Antibody substitutions against an LprI-like domain

A tyrosine on one of the target's helices is surrounded by side chains from the antibody's first and second heavy-chain loops. The target is the lysozyme inhibitor LprI-like N-terminal domain-containing protein from Hydrogenophaga, and the binder is an antibody Fv.

Target sequence: MRRLAALLCLSLVVTASAAQAPDDLPKDCAKAETQRQLTACAYRDFEHAQAAYAAVFRDLAAGLDTARRTLLRTAQKDWLEYRTSTCEFEASAVRGGSAEPMVRLQCQTRVTRERTNELRRQLNCPEGDLSCLRPVRP

Starting antibody: VH: EVQLQQSGPELEKPGASVKISCMASGYTLTISDINWVKQSNGKSLEWIGNISLDYGLTRYNQKFKDKATLTVDKSSSTAYMQLKSLTSEDSAVYYCARSEYDFEDYLGILYWGQGTSVTVSS VL: DIVMTQSPATLSVTPGDRVSLSCRASQSIGKELHWYQQKSHESPRLLIKYATLSVIPSRFSGSGSGSDFTLSINSVEPEDVGVYYCQNNKDFPLTFGSGTKLEIK

This is the structural model for those sequences.
């Protein structure tokens, strides 16, 4: 089923990212020791989160008519600005420090995963929920 | 609008090094990686590696890890690729290509620079 | 590394023909495949992303999933002359097919 395929896409994305990591990435991120290694691990996590997001977004958008797809695109534009502003705010606690890029990436990962879950709920929306968007049938 | 401007053609001798630049214009709200691609004989395309503009984090194709070095100057939004110990087999056109998210797609759009010709001759 | 195999190497056609270009991955890549067009003395240009999504409304369409992919040109025009590449987008290293050269008879 298409919704089960979304779960498979998450598995494939994780597998793909594990096969080719940034050169600064330690073999095991649980063992990362330097700030550069920690930042590389945060970067990898953000890439994974964005890949999962893109897969869910494509599935949701594919099931919408043009008018609803336009509304979705507007919401996504506003959300991207929110993610940027929110993560600049959270990273400001360590502004100028060597950990700032890592903290910003970790924030972006969290916000992206939260948004992905919001979109996934639309794909898996229960029968009878008035806020659910259903695929437009021909 | 995203644009990539590469440095001009290079003519070098065997054993020399060359450094190619790729200046990115346009700000994005997403991750932006600069990829480097070698085109040999006007056809064969090989991915060399990439570098994140904001973080300087690199990935290399194992085939090129001892040949190419990728760096970035974040203040000028410029990525660099240095090729060392040049041989005639390094003669090619080298492209930089920008990966970025569209909020509808992840890594689905690559914007290519105009290419930089490198010629290695004795 | 994921090997991308394109066929045919060269395709000679008459304007107005409908044509198909083949690309096969050495392992399943889902829909993580892009198609590029490179005209003489130009940089590659993205035509199709994620196997099926056209970058602009055009005579070009993509199909396939998993290991087998097709780029279709509905009605070939003289300006379509060039080399067409498929690209693995699933795993690093990113890899390209050897290209299909499209020529006019």

That tyrosine is Tyr43, and heavy CDR-H3 lies farther along, reaching from target Gln50 to Arg73. Antibody residues are always marked heavy or light and numbered sequentially along each chain; unmarked residues are the target's. All structures and outcomes here are computed predictions about the interface, not measurements. Each mutant is compared with the template, the best design up to that point.

1. What does heavy Y55E + F103Y + Y106M do? It is predicted to be strongly deleterious. In the template, heavy Tyr55 in CDR-H2 rests on Tyr43, Pro101 and Leu105, while in CDR-H3 heavy Phe103 meets Gln76 and Leu80, and heavy Tyr106 covers Gln50, Ala51 and Ala54. The mutant cannot be placed reliably, so its contacts are unknown. A charged glutamate plausibly suits the first, largely nonpolar patch poorly.

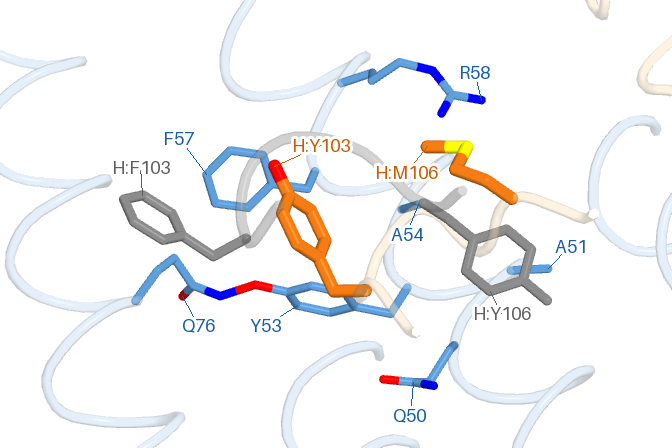
Heavy F103Y + Y106M, laid onto the template's pose near Gln50, Ala54 and Gln76, with old side chains gray, new ones orange and target residues blue. Throughout, dashed lines are the polar contacts of just the one model drawn; only those that persist from model to model count as bonds in the text.

2. How does heavy Y101F + light F92I fare? The pair is predicted to be neutral, and the template stays. Without its hydroxyl, heavy residue 101 in CDR-H3 loses a hydrogen bond to Gln50, but still leans on it and adds Ala54. Light Ile92 in CDR-L3 touches Gln20 as the phenylalanine did. The lost bond seems dispensable or compensated.

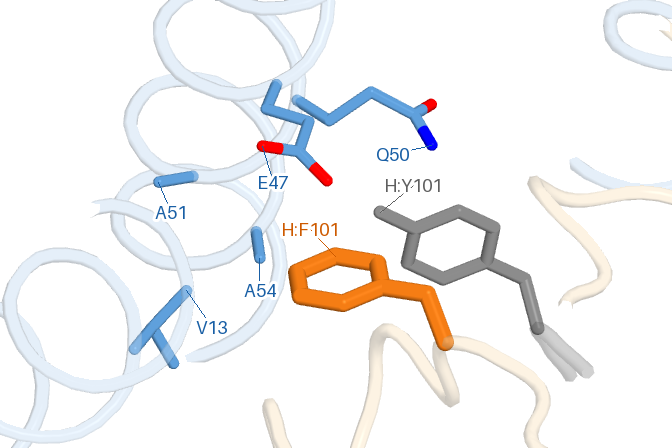
Heavy Y101F beside Glu47, Gln50 and Ala54.

3. What follows from heavy D102T + F103Y + Y106F? These CDR-H3 substitutions are computed to be favorable and become the template. The pose shifts, and heavy Thr102 hydrogen-bonds through its backbone to Gln50, where the aspartate had no stable contact. Heavy Tyr103 adds Arg73, Lys77 and a backbone bond to Tyr53. Heavy Phe106 leaves Gln50 but keeps Ala51 and Ala54, whose methyl groups suit a nonpolar ring. The credit cannot be divided.

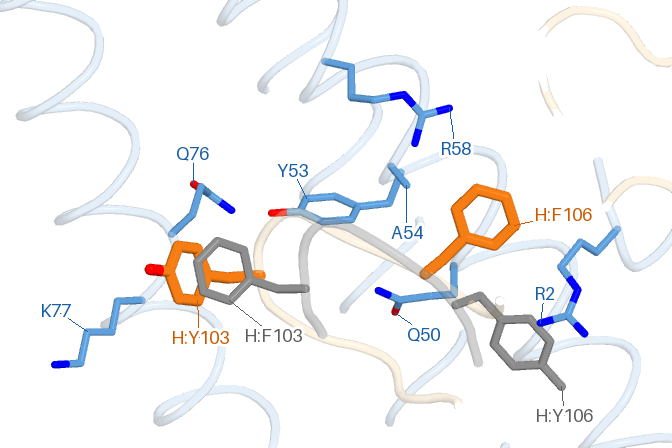
Heavy F103Y + Y106F among Gln50, Tyr53, Ala54, Gln76 and Lys77.

4. What about heavy Y55F + light K90R? Although conservative, the pair is computed to be very unfavorable. Heavy Phe55 keeps the tyrosine's partners and adds Arg104, and light residue 90 in CDR-L3 makes no lasting contact either way. The antibody shifts and heavy Thr102 loses its bond to Gln50, but the contacts hardly explain so large a drop.

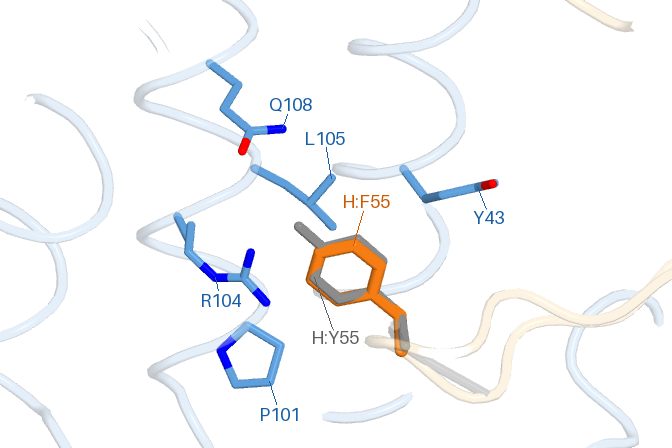
Heavy Y55F with Tyr43, Pro101, Arg104 and Leu105.

5. How does heavy Y103W + G108A + light F92Y compare? It is predicted to be deleterious. Heavy Trp103 gains Phe57 but gives up Arg73 and the backbone bond to Tyr53, perhaps because the larger ring sits differently. Heavy residue 108 in CDR-H3 stays off the target, and light Tyr92 only grazes Glu47.

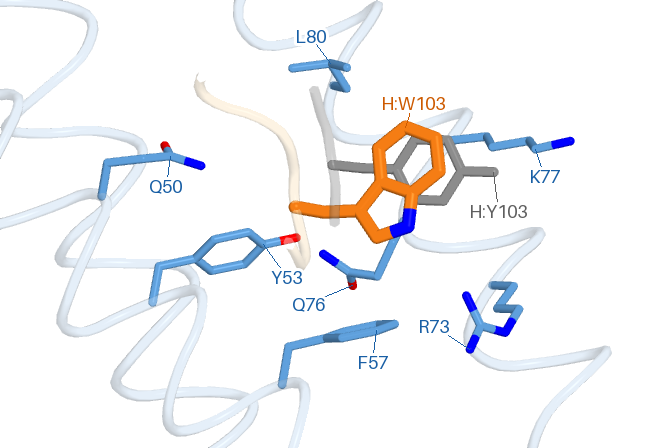
Heavy Y103W near Tyr53, Phe57, Gln76 and Leu80.

6. What happens with heavy Y103F + light E32K + D91E? A strongly deleterious effect is predicted. In a shifted pose, heavy Phe103 touches only Tyr53, and the backbone bonds from heavy Gly56 to Arg36 and heavy Thr102 to Gln50 disappear. Light Glu32 in CDR-L1 brushed Arg58; the lysine does not, possibly because like charges repel. Light residue 91 remains out of contact.

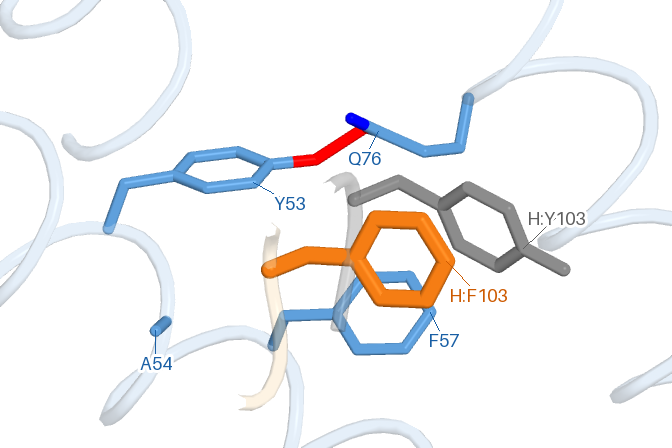
Heavy Y103F near Tyr53, Phe57 and Gln76, with the template laid onto the new pose.

7. What is the effect of heavy Y103L + G108F? It is predicted to be beneficial, and this mutant becomes the template. Heavy Leu103 exchanges the tyrosine's broad packing for a backbone bond to Gln76, while heavy Phe108 makes no steady contact. As the pose shifts, heavy Leu29 and heavy Glu104 gain backbone bonds to Arg83 and Arg73, respectively. Heavy Tyr101 leaves Phe46 and Glu47 and picks up Ala54. The gain may come from reseating the loop, through either substitution or both.

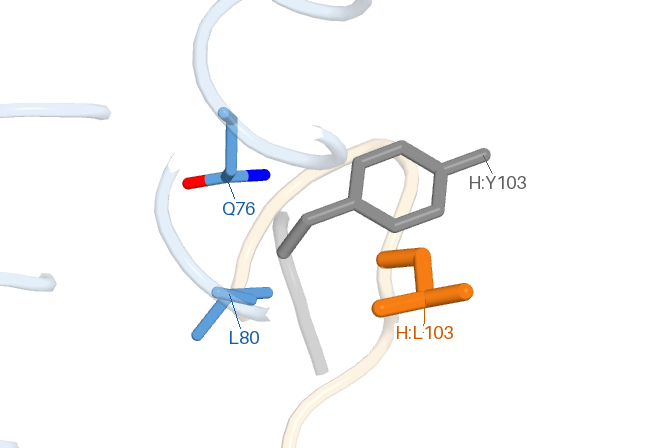
Heavy Y103L beside Gln76 and Leu80, with the previous template laid onto the new pose.

8. Where does heavy L29F + T58I + F106W lead? The result is computed to be highly unfavorable. In this template, heavy Phe106 spans Gln50, Tyr53, Ala54, Gln76 and Leu80 and bonds through its backbone to Arg58; tryptophan reaches only Ala51. Heavy Phe29 in CDR-H1 loses Leu80 and Arg83, and heavy Ile58 in CDR-H2 slips off Pro22. The added bulk may unseat the antibody.

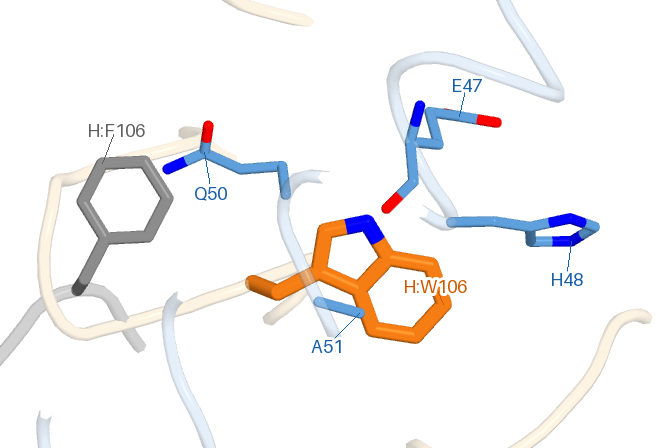
Heavy F106W near Glu47, Gln50 and Ala51, with the template laid onto the new pose.

9. What does heavy L29D + T30S change? The prediction is deleterious. Both original CDR-H1 residues lie against Leu80, and neither replacement holds any stable contact, so the bond to Arg83 also goes. More polar side chains probably offer the target's leucine too little nonpolar surface.

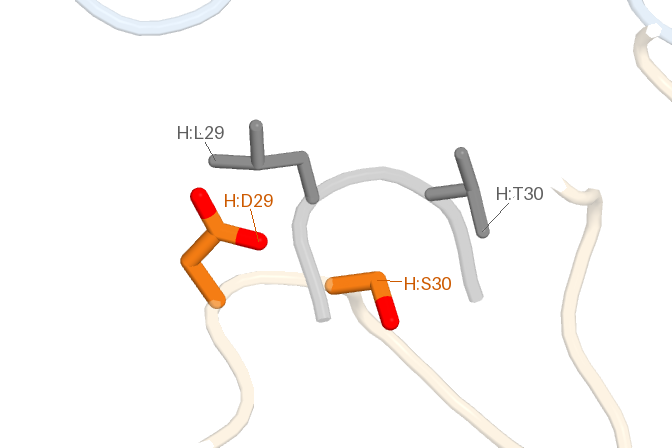
Heavy L29D + T30S, with the template laid onto the new pose and no target residue near enough to draw.

10. How does heavy L57Y + light E32G turn out? It is computed to be unfavorable. Heavy Tyr57 in CDR-H2 keeps the leucine's contacts with Thr39, Ala40 and Tyr43, reaches Asp24 and Arg36, and hydrogen-bonds to the backbone of Arg36 and Ala40. However, glycine removes the salt bridge that light Glu32 now makes with Arg58, which may outweigh those gains.

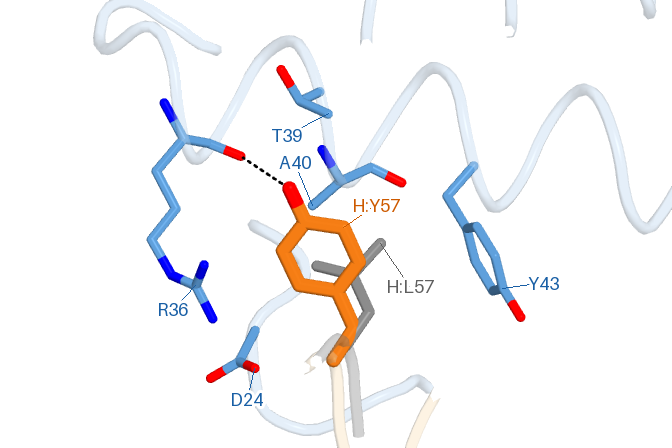
Heavy L57Y among Asp24, Arg36, Thr39, Ala40 and Tyr43.

11. What comes of heavy T58M + E104W? The pair is predicted to be severely deleterious. Heavy Met58 swaps packing on Pro22 for glancing contacts. In CDR-H3, heavy Trp104 lies against Arg69 and Arg73 but lacks the glutamate's salt bridge and backbone bond to Arg73, and heavy Asp105 loses its bridge too. Packing seems a poor replacement for charge pairing here.

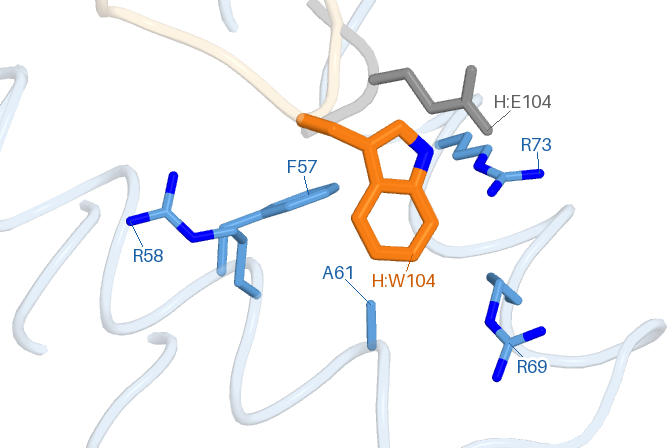
Heavy E104W near Phe57, Arg69 and Arg73, with the template laid onto the new pose.

12. And heavy T30M + G56F? This mutant is predicted to be deleterious. Heavy Met30 still touches Leu80, and heavy Phe56 in CDR-H2 keeps the glycine's backbone bond to Arg36. The pose shifts, adding bonds to Asp23 and Gln20 but breaking the one from heavy Leu29 to Arg83. These mixed changes leave the cause unclear.

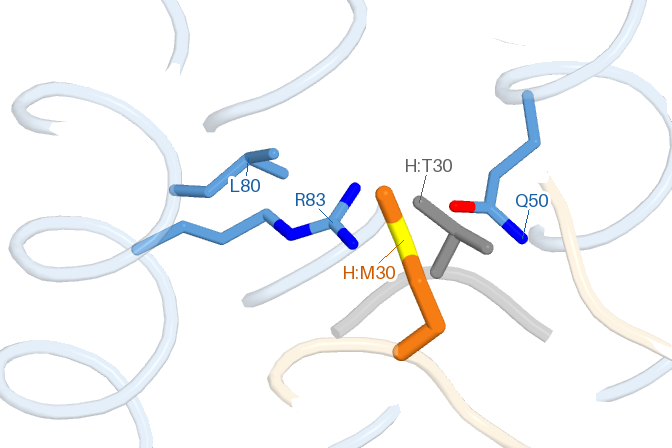
Heavy T30M near Gln50, Leu80 and Arg83.

13. How does heavy Y55N + L103I + D105E perform? It is computed to be strongly unfavorable, and the antibody adopts a different pose. Heavy Asn55 abandons Tyr43, Pro101 and Leu105 for a hydrogen bond to Asp59, and heavy Glu105 lacks the aspartate's salt bridge to Arg73. Heavy Ile103 keeps the Gln76 bond and adds Gln50, Tyr53, Trp79 and Leu80, apparently too little to compensate.

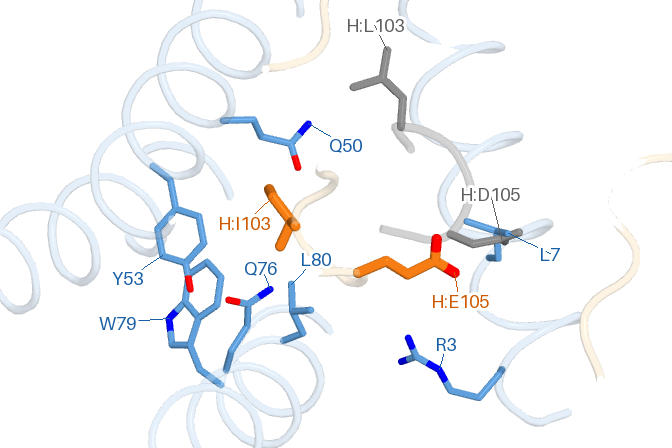
Heavy L103I + D105E near Tyr53, Gln76, Trp79 and Leu80, with the template laid onto the new pose.

14. What results from heavy I31V + L57Y? The predicted effect is neutral, so the template remains. Heavy Tyr57 repeats its contacts from mutant 10, while the shorter heavy Val31 in CDR-H1 merely brushes Tyr43 and Gln50, where isoleucine sat against Tyr43 and Glu47. Gain and loss may cancel. The comparison also suggests that light E32G caused the drop in mutant 10.

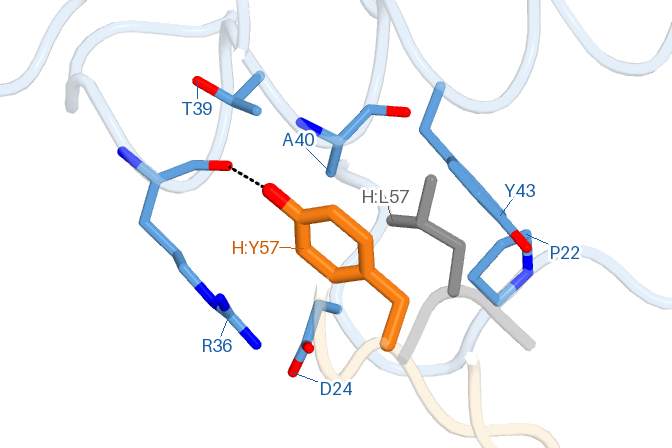
Heavy L57Y with Pro22, Asp24, Arg36, Ala40 and Tyr43.

15. What does heavy S52L + F106A bring? It is predicted to be strongly deleterious. Heavy Leu52 in CDR-H2 touches Tyr43 as the serine did, but the pose shifts and heavy Tyr55 loses that contact. Heavy Ala106 reaches only Ala51, probably being too small to cover the surface from Tyr53 to Leu80 that phenylalanine occupied.

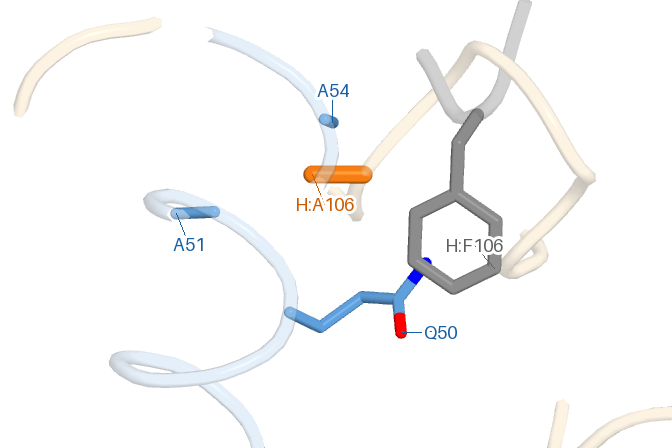
Heavy F106A beside Gln50, Ala51 and Ala54.

The best design overall is mutant 7, which differs from the start by heavy D102T + F103L + Y106F + G108F. It is computed to be far more favorable than the starting antibody, with a confidently modelled interface.

Final antibody: VH: EVQLQQSGPELEKPGASVKISCMASGYTLTISDINWVKQSNGKSLEWIGNISLDYGLTRYNQKFKDKATLTVDKSSSTAYMQLKSLTSEDSAVYYCARSEYTLEDFLFILYWGQGTSVTVSS VL: DIVMTQSPATLSVTPGDRVSLSCRASQSIGKELHWYQQKSHESPRLLIKYATLSVIPSRFSGSGSGSDFTLSINSVEPEDVGVYYCQNNKDFPLTFGSGTKLEIK

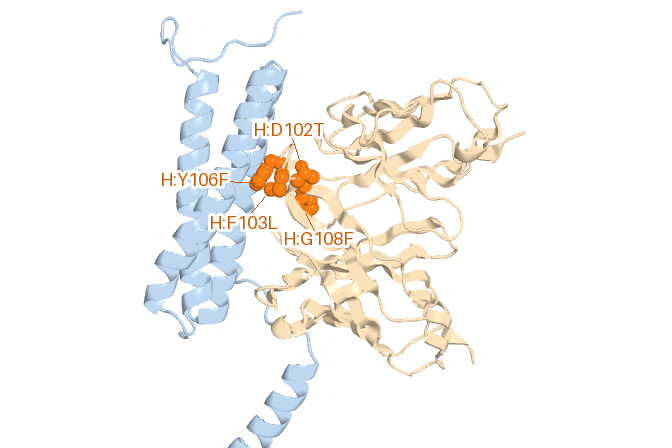
The final complex, with the target pale blue, the antibody pale orange and side chains that differ from the start as orange spheres.

What does this target want from a binder? Every mutant combines substitutions, so these preferences are inferences. Around Tyr43, the predictions favor tyrosine at heavy 55, supported by heavy Ile31, Ser52 and Leu57, though tyrosine seems tolerated at heavy 57. Near Leu80, they favor the nonpolar contacts of heavy Leu29 and Thr30. In CDR-H3, they favor phenylalanine at heavy 106 across Tyr53 and Ala54, with heavy Leu103 and Phe108 kept together. The arginines call for acidic partners: heavy Glu104 and Asp105 for Arg73, and light Glu32 for Arg58.

The predictions argue against replacing heavy Tyr55, removing those acids, making heavy 29 acidic or aromatic, or putting tryptophan or alanine at heavy 106. Extra contacts at one position tend not to pay when established ones elsewhere are lost.